The target was the ribosomal silencing factor RsfS from Bacteroidota.

Target sequence: MQEQSLLEAVIKGLQDKKASHINQLDLRELEHRIADYFIIAEAESKIQVRAIAQGVEDFALRMSKEKPYRTEGFENAEWIIVDFINIVVHIFQREARMHYQLEQLWGDAISTPIPD

Starting minibinder sequence: MSEEDREFEELLREAGRESLREVLERVVSSGNVTEDAVFGLATIIGYPILASRYAAMAEEGVSYEEFMEWYRENREEYVELFERYLRRLLAEQ

A model of the two together, with the target as the first chain:
Amino acid sequence: MQEQSLLEAVIKGLQDKKASHINQLDLRELEHRIADYFIIAEAESKIQVRAIAQGVEDFALRMSKEKPYRTEGFENAEWIIVDFINIVVHIFQREARMHYQLEQLWGDAISTPIPD
Amino acid sequence: MSEEDREFEELLREAGRESLREVLERVVSSGNVTEDAVFGLATIIGYPILASRYAAMAEEGVSYEEFMEWYRENREEYVELFERYLRRLLAEQ
Repeated sequence: MQEQSLLEAVIKGLQDKKASHINQLDLRELEHRIADYFIIAEAESKIQVRAIAQGVEDFALRMSKEKPYRTEGFENAEWIIVDFINIVVHIFQREARMHYQLEQLWGDAISTPIPD
Repeated sequence: MSEEDREFEELLREAGRESLREVLERVVSSGNVTEDAVFGLATIIGYPILASRYAAMAEEGVSYEEFMEWYRENREEYVELFERYLRRLLAEQ
């Protein structure tokens, strides 16, 4: 059985847990990066946000044998960061994503919407 | 402006991301930043600065494993620095 890449595993975890508006930001051409990708997604409720974060971690472990170096924001779940270093996953409650619009921060990255 | 603030401003400038400054100015001027968002913003701001630090360390021959050890030991300290800076910026509005 061929292992899947971490990127594939993260995206499948988001899709399995029904994350909405999944957007991939490709950072590889930016100078002085640590991460290769930011993946940004949302859900309507804190319960859904937590479930999505758990799903990302589960799929990464099962499919690519990767564990996050750090997960932040899980308790409050307005904005959870699942940090694999080379890929950083941002899972927002919808209202928080709309309020901060932090994708503008990475306007020079290549943005690719991923099907739900 | 404190010496800590000047250090942070220089690190931010060295990260070289104009869009980062524009987003920070917009968010701070909105006045509508939740407590949870301060942690998220501190993390996001710190990322390009820490990436610049890795690039400099790698030029001096620091391996990925050595950088990861440094990162784990220093990441929280930098996030706290960025958090204090953000709180001061928010208070000035």

All structures and binding effects described here came from computation rather than measurement.

Design 1 introduced Ser19→Asn/Gly40→Ala into the starting binder, and computed binding was essentially unchanged. Position 19, in helix 2, made no lasting target contact with either side chain. In helix 3, Gly40 had only grazed target Trp79, whereas the alanine methyl packed against Trp79 and Ile81. The added contact brought no net gain, and the starting binder remained the current lead.

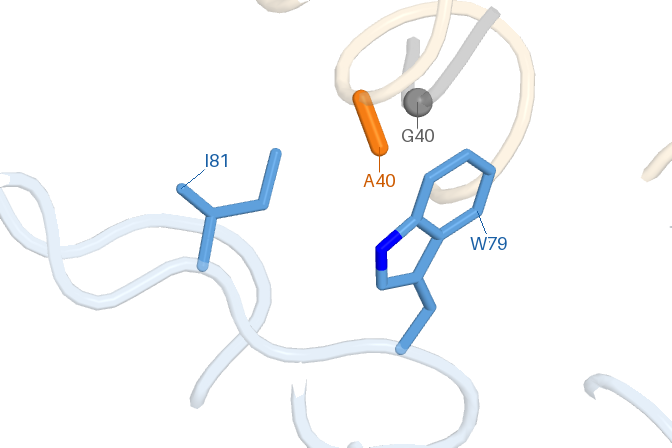
Gly40→Ala beside target Trp79 and Ile81, with the old residue in gray, the new in orange and the target's residues in blue. These views use one predicted model apiece and draw its polar contacts as dashes; the discussion ignores those that don't recur across predictions.

Design 2, Arg17→Trp/Tyr47→Val, lowered computed binding. The loop residue Arg17 had formed a salt bridge with target Asp108, and Tyr47 in helix 3 had rested on target Ile34 and Ala35. The edited binder could not be placed reliably, so its contacts were unknown. Losing either the charge or the aromatic ring may have been responsible, and neither edit was kept.

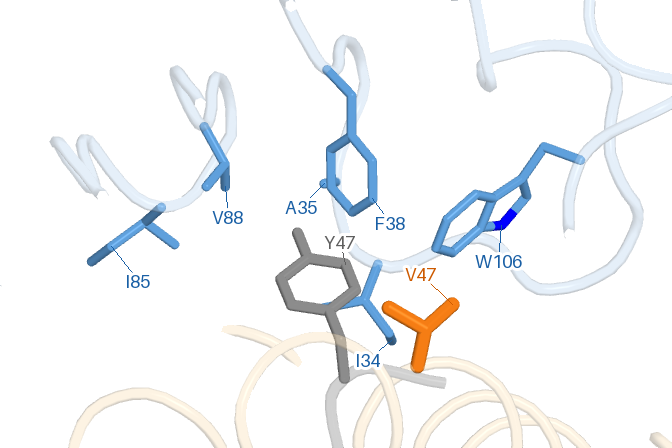
Tyr47→Val with target Ile34, Ala35, Phe38 and Trp106 among the surrounding residues.

With Arg26→His/Leu50→Phe in design 3, computed binding stayed about level. Arg26 in helix 2 had hydrogen-bonded to target Gln104, while the shorter histidine only brushed target His99. In helix 3, Phe50 packed on target Ile34, which leucine had scarcely reached. The loss and gain may have offset each other, or both may have been minor. The current lead was retained.

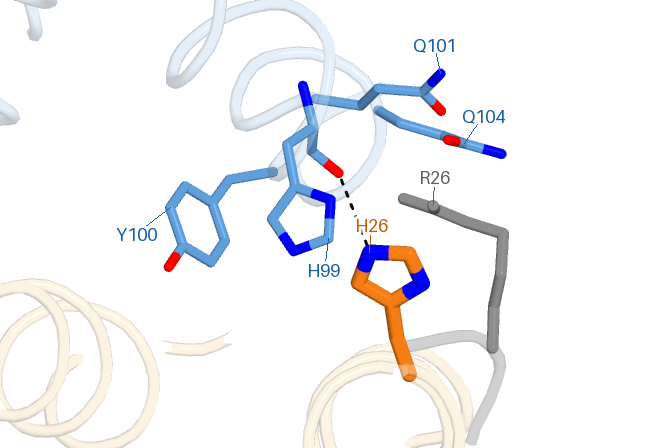
Arg26→His near target His99, Tyr100, Gln101 and Gln104.

Design 4 carried Ala37→Gly/Tyr64→Arg, and computed binding rose sharply. In helix 4, Tyr64 had made no stable contact, but arginine hydrogen-bonded to the backbone of target Arg33 and Ile34, despite the nearby positive charge of Arg33. Backbone carbonyls are good partners for a guanidinium group. In helix 3, glycine gave up alanine's packing on target Tyr100, possibly letting the helix settle differently. Binder Arg26 also gained a bond to the backbone of target His99. The individual contributions were not separated, and both edits passed into the current lead.

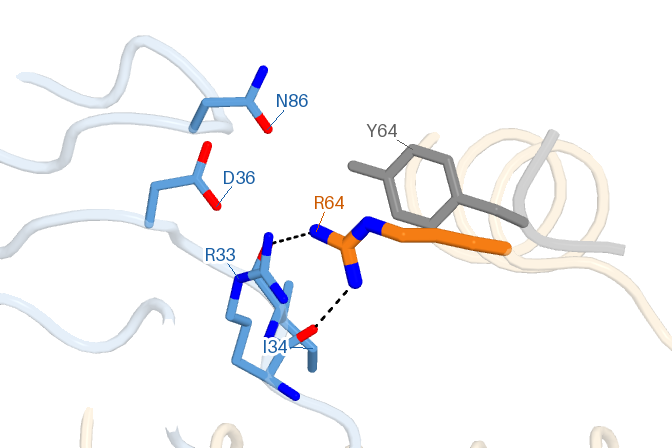
Tyr64→Arg with target Arg33, Ile34, Asp36 and Asn86, the old binder superimposed on the new pose.

Computed binding went up with Phe39→Arg in design 5. This helix 3 phenylalanine had lain against target Glu72 and Ile81. Arginine kept the packing on Glu72 and added a salt bridge to it, which probably outweighed its closeness to target Arg70. This design became the current lead.

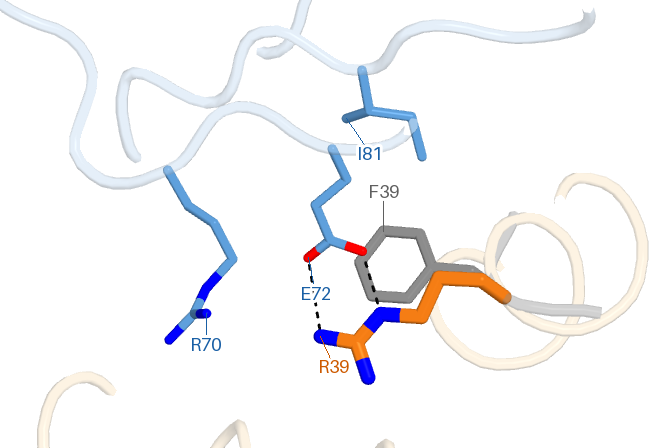
Phe39→Arg alongside target Arg70, Glu72 and Ile81.

Design 6 combined Arg39→His/Leu50→Gly, and computed binding went down. Histidine, shorter and mostly uncharged, still packed on target Glu72 but formed no salt bridge. Position 50 stayed at the margin of target Ile34, although glycine may have destabilized helix 3. Either effect could have explained the decline, and both edits were dropped.

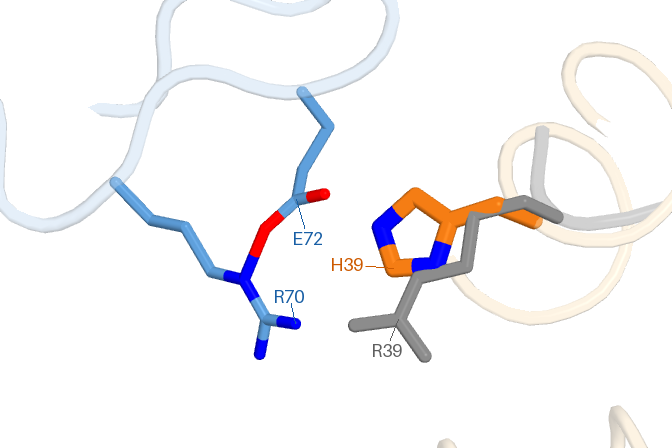
Arg39→His next to target Arg70 and Glu72.

In design 7, Arg26→Asn/Gly37→Phe caused a large fall in computed binding. Asparagine lost the hydrogen bonds that Arg26 had made to the backbone of target His99 and Tyr100. Phe37 packed against target Trp79, Tyr100 and Leu102, yet binder Arg17, Asn32 and Asp36 lost hydrogen bonds elsewhere. The ring may have wedged the surfaces apart, though its effect was not isolated. The pair was discarded.

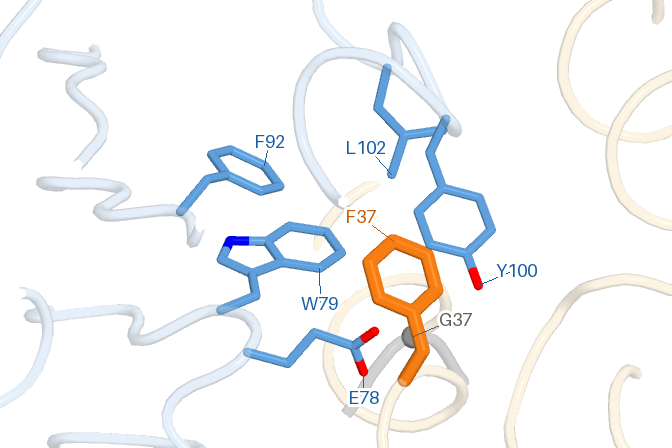
Gly37→Phe among target Glu78, Trp79, Phe92, Tyr100 and Leu102.

Tyr71→Leu, in design 8, reduced computed binding. The helix 4 tyrosine had packed on target Ile34, which leucine only skimmed, and binder Met68 lost its packing there too. The larger ring appeared to cover this hydrophobic loop residue better, and tyrosine was kept.

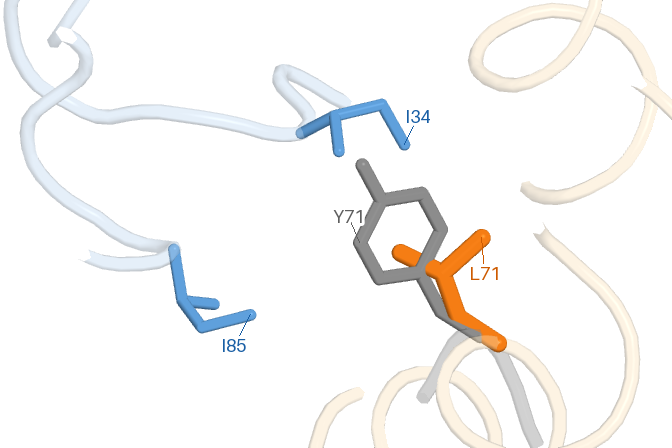
Tyr71→Leu facing target Ile34 and Ile85.

Design 9 made two helix 3 edits, Thr43→Arg/Ala51→Ser, and computed binding increased. Arg43 preserved threonine's packing on target Ile81 and extended to Glu72, taking over the salt bridge from binder Arg39. The Ser51 hydroxyl bonded to the backbone of target His32, where alanine had made only glancing contact. Binder Arg64 also gained a salt bridge with target Asp36. Either edit could have driven the gain, and both entered the current lead.

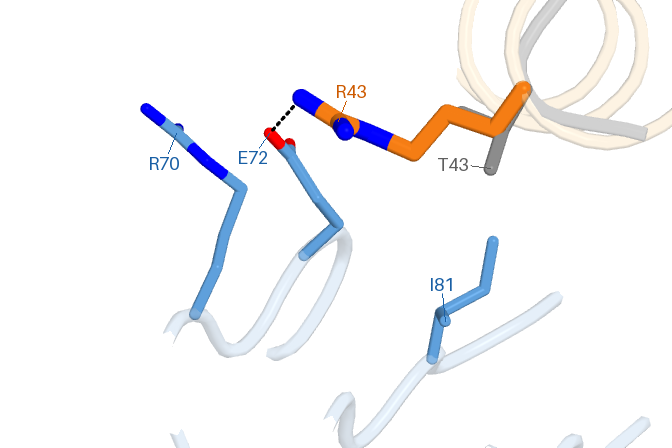
Thr43→Arg with target Arg70, Glu72 and Ile81.

Design 10, Ser30→Asp/Met68→Leu, gave lower computed binding. In helix 2, Asp30 packed on target His99 more closely than serine had, but binder Asn32 lost its own packing there. In helix 4, the branched leucine made only faint contact with target Ile34, which the longer, flexible methionine had covered. Either loss may have mattered, and the current lead stood.

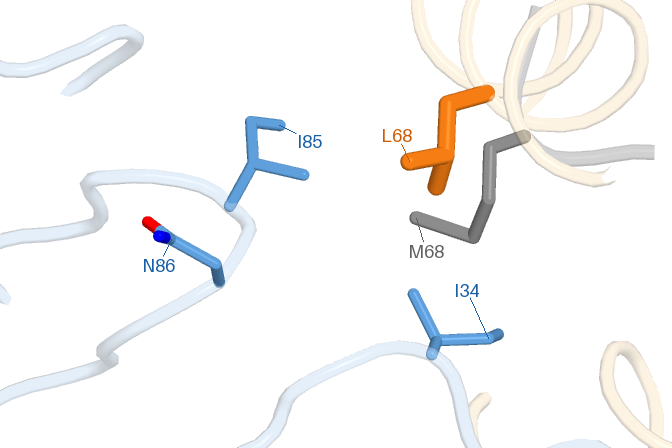
Met68→Leu near target Ile34, Ile85 and Asn86.

Computed binding held steady with Thr34→Ser/Ala58→Ser in design 11. In the binder loop, serine maintained threonine's hydrogen bond to target Glu78 but not its packing. Position 58 in helix 3 remained on the fringe of target His32. Neither edit was adopted.

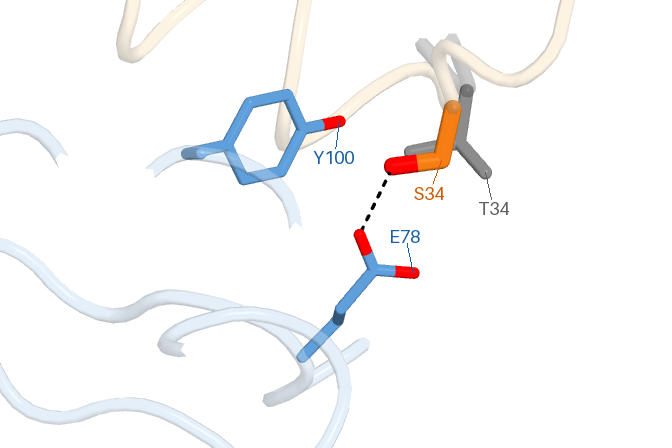
Thr34→Ser beside target Glu78 and Tyr100.

Design 12 introduced Arg72→His/Glu76→Arg in helix 4, and computed binding dropped steeply. His72 kept arginine's packing on target Ile85 but lost that on Tyr69. Glu76 had packed on target Arg70 and formed a salt bridge with it, whereas Arg76 made no persistent contact. Charge reversal beside Arg70 was a plausible cause, although the two edits were not tested apart. Both were set aside.

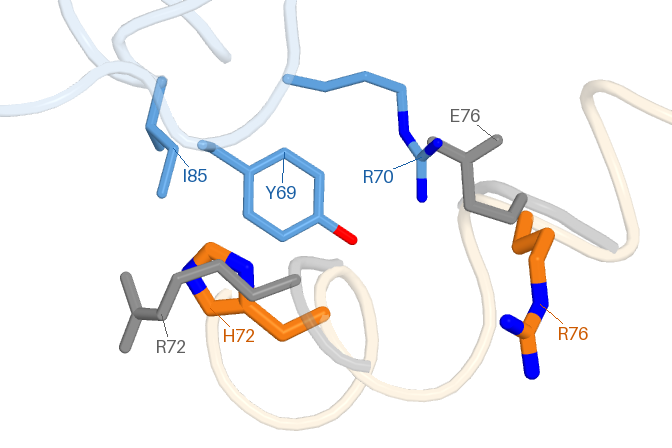
Arg72→His/Glu76→Arg opposite target Tyr69, Arg70 and Ile85.

With Tyr71→Val in design 13, computed binding declined. Tyrosine in the current lead spanned target Ile34 and Ile85, and valine held on to neither. Together with the leucine result, this suggested that smaller aliphatic side chains lacked the necessary reach. Tyr71 was again retained.

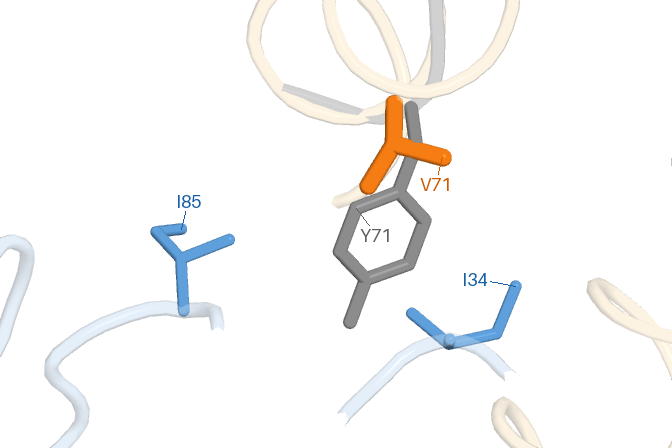
Tyr71→Val with target Ile34 and Ile85.

Design 14 tested Thr34→Ser alone and left computed binding much as it was. The hydrogen bond to target Glu78 again survived without the packing, implying that threonine's methyl group contributed little. The current lead was unchanged.

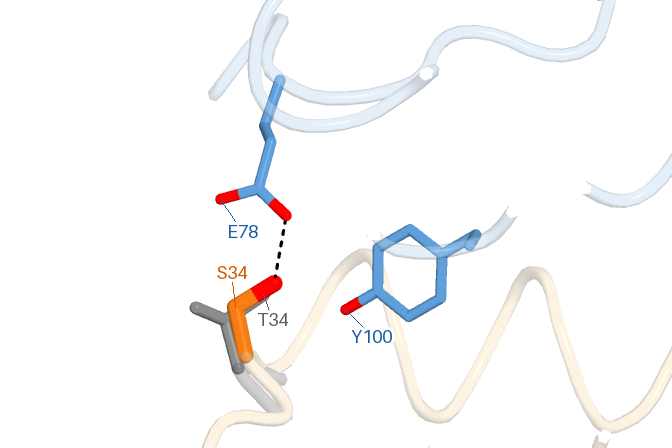
Thr34→Ser shown with target Glu78 and Tyr100.

Arg39→Lys in design 15 made no appreciable difference to computed binding. Arg39 had been only loosely in touch with target Glu72 since design 9. Lysine packed on Glu72 and formed a salt bridge, while binder Arg43 lost its packing there. The two positions seemed to share one acidic partner, and arginine was kept.

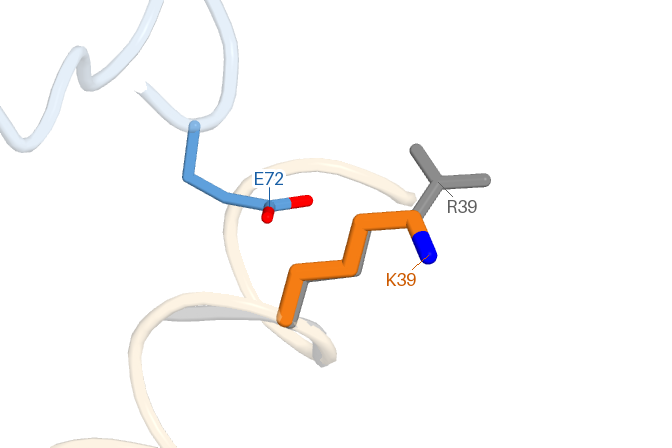
Arg39→Lys beside target Glu72.

In design 16, Val23→Gln/Tyr54→Ser brought computed binding down. Gln23 in helix 2 kept valine's packing on target Leu105 and bonded to the Tyr100 backbone, but binder Arg26 lost its bond to that same backbone. In helix 3, serine largely gave up tyrosine's packing on target His32. A hydrogen bond had apparently been exchanged rather than added, while aromatic contact was lost. Neither edit was carried forward.

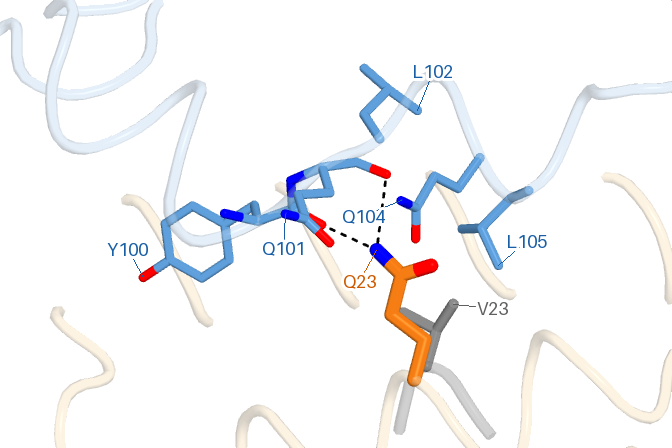
Val23→Gln near target Tyr100, Gln101, Leu102, Gln104 and Leu105.

The best binder overall was design 9, carrying Ala37→Gly/Phe39→Arg/Thr43→Arg/Ala51→Ser/Tyr64→Arg. Its computed binding was far above that of the starting binder, and its interface was predicted with confidence.

Final sequence: MSEEDREFEELLREAGRESLREVLERVVSSGNVTEDGVRGLARIIGYPILSSRYAAMAEEGVSREEFMEWYRENREEYVELFERYLRRLLAEQ

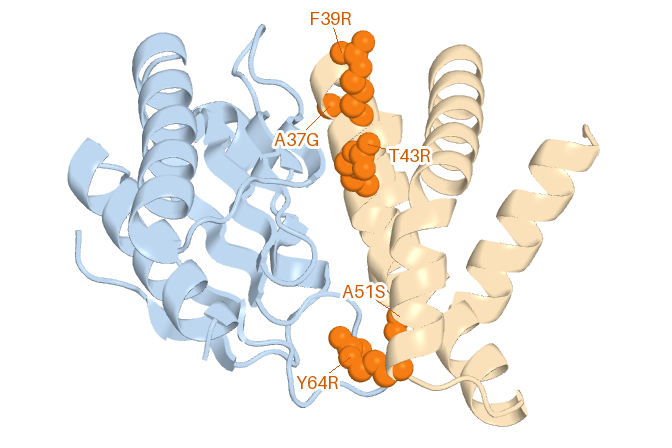
The final complex, with the target in pale blue, the binder in pale orange and side chains differing from the start as orange spheres.

Overall, the predictions favored broad hydrophobic coverage of target Ile34, supplied by binder Tyr47, Phe67, Met68 and, most clearly, the large ring of Tyr71. Binder Ile44 lay against target Trp79, His90, Leu102 and Trp106, while Leu20, Val23, Val27 and Leu41 covered target Leu105 and Tyr100, although most of these positions were never varied.

Around this core, the preferred designs placed long cationic side chains at binder positions 39 and 43 near target Glu72, Glu76 against target Arg70, and Arg17 against target Asp108. They also engaged the target backbone through binder Arg26, Ser51 and Arg64, and kept a hydroxyl at position 34 for target Glu78. The predictions argued against smaller aliphatic residues at 71. Less certainly, because the edits came in pairs, they disfavored bulk at 37, positive charge at 76, glycine at 50, leucine at 68 and removal of the aromatic rings at 47 and 54.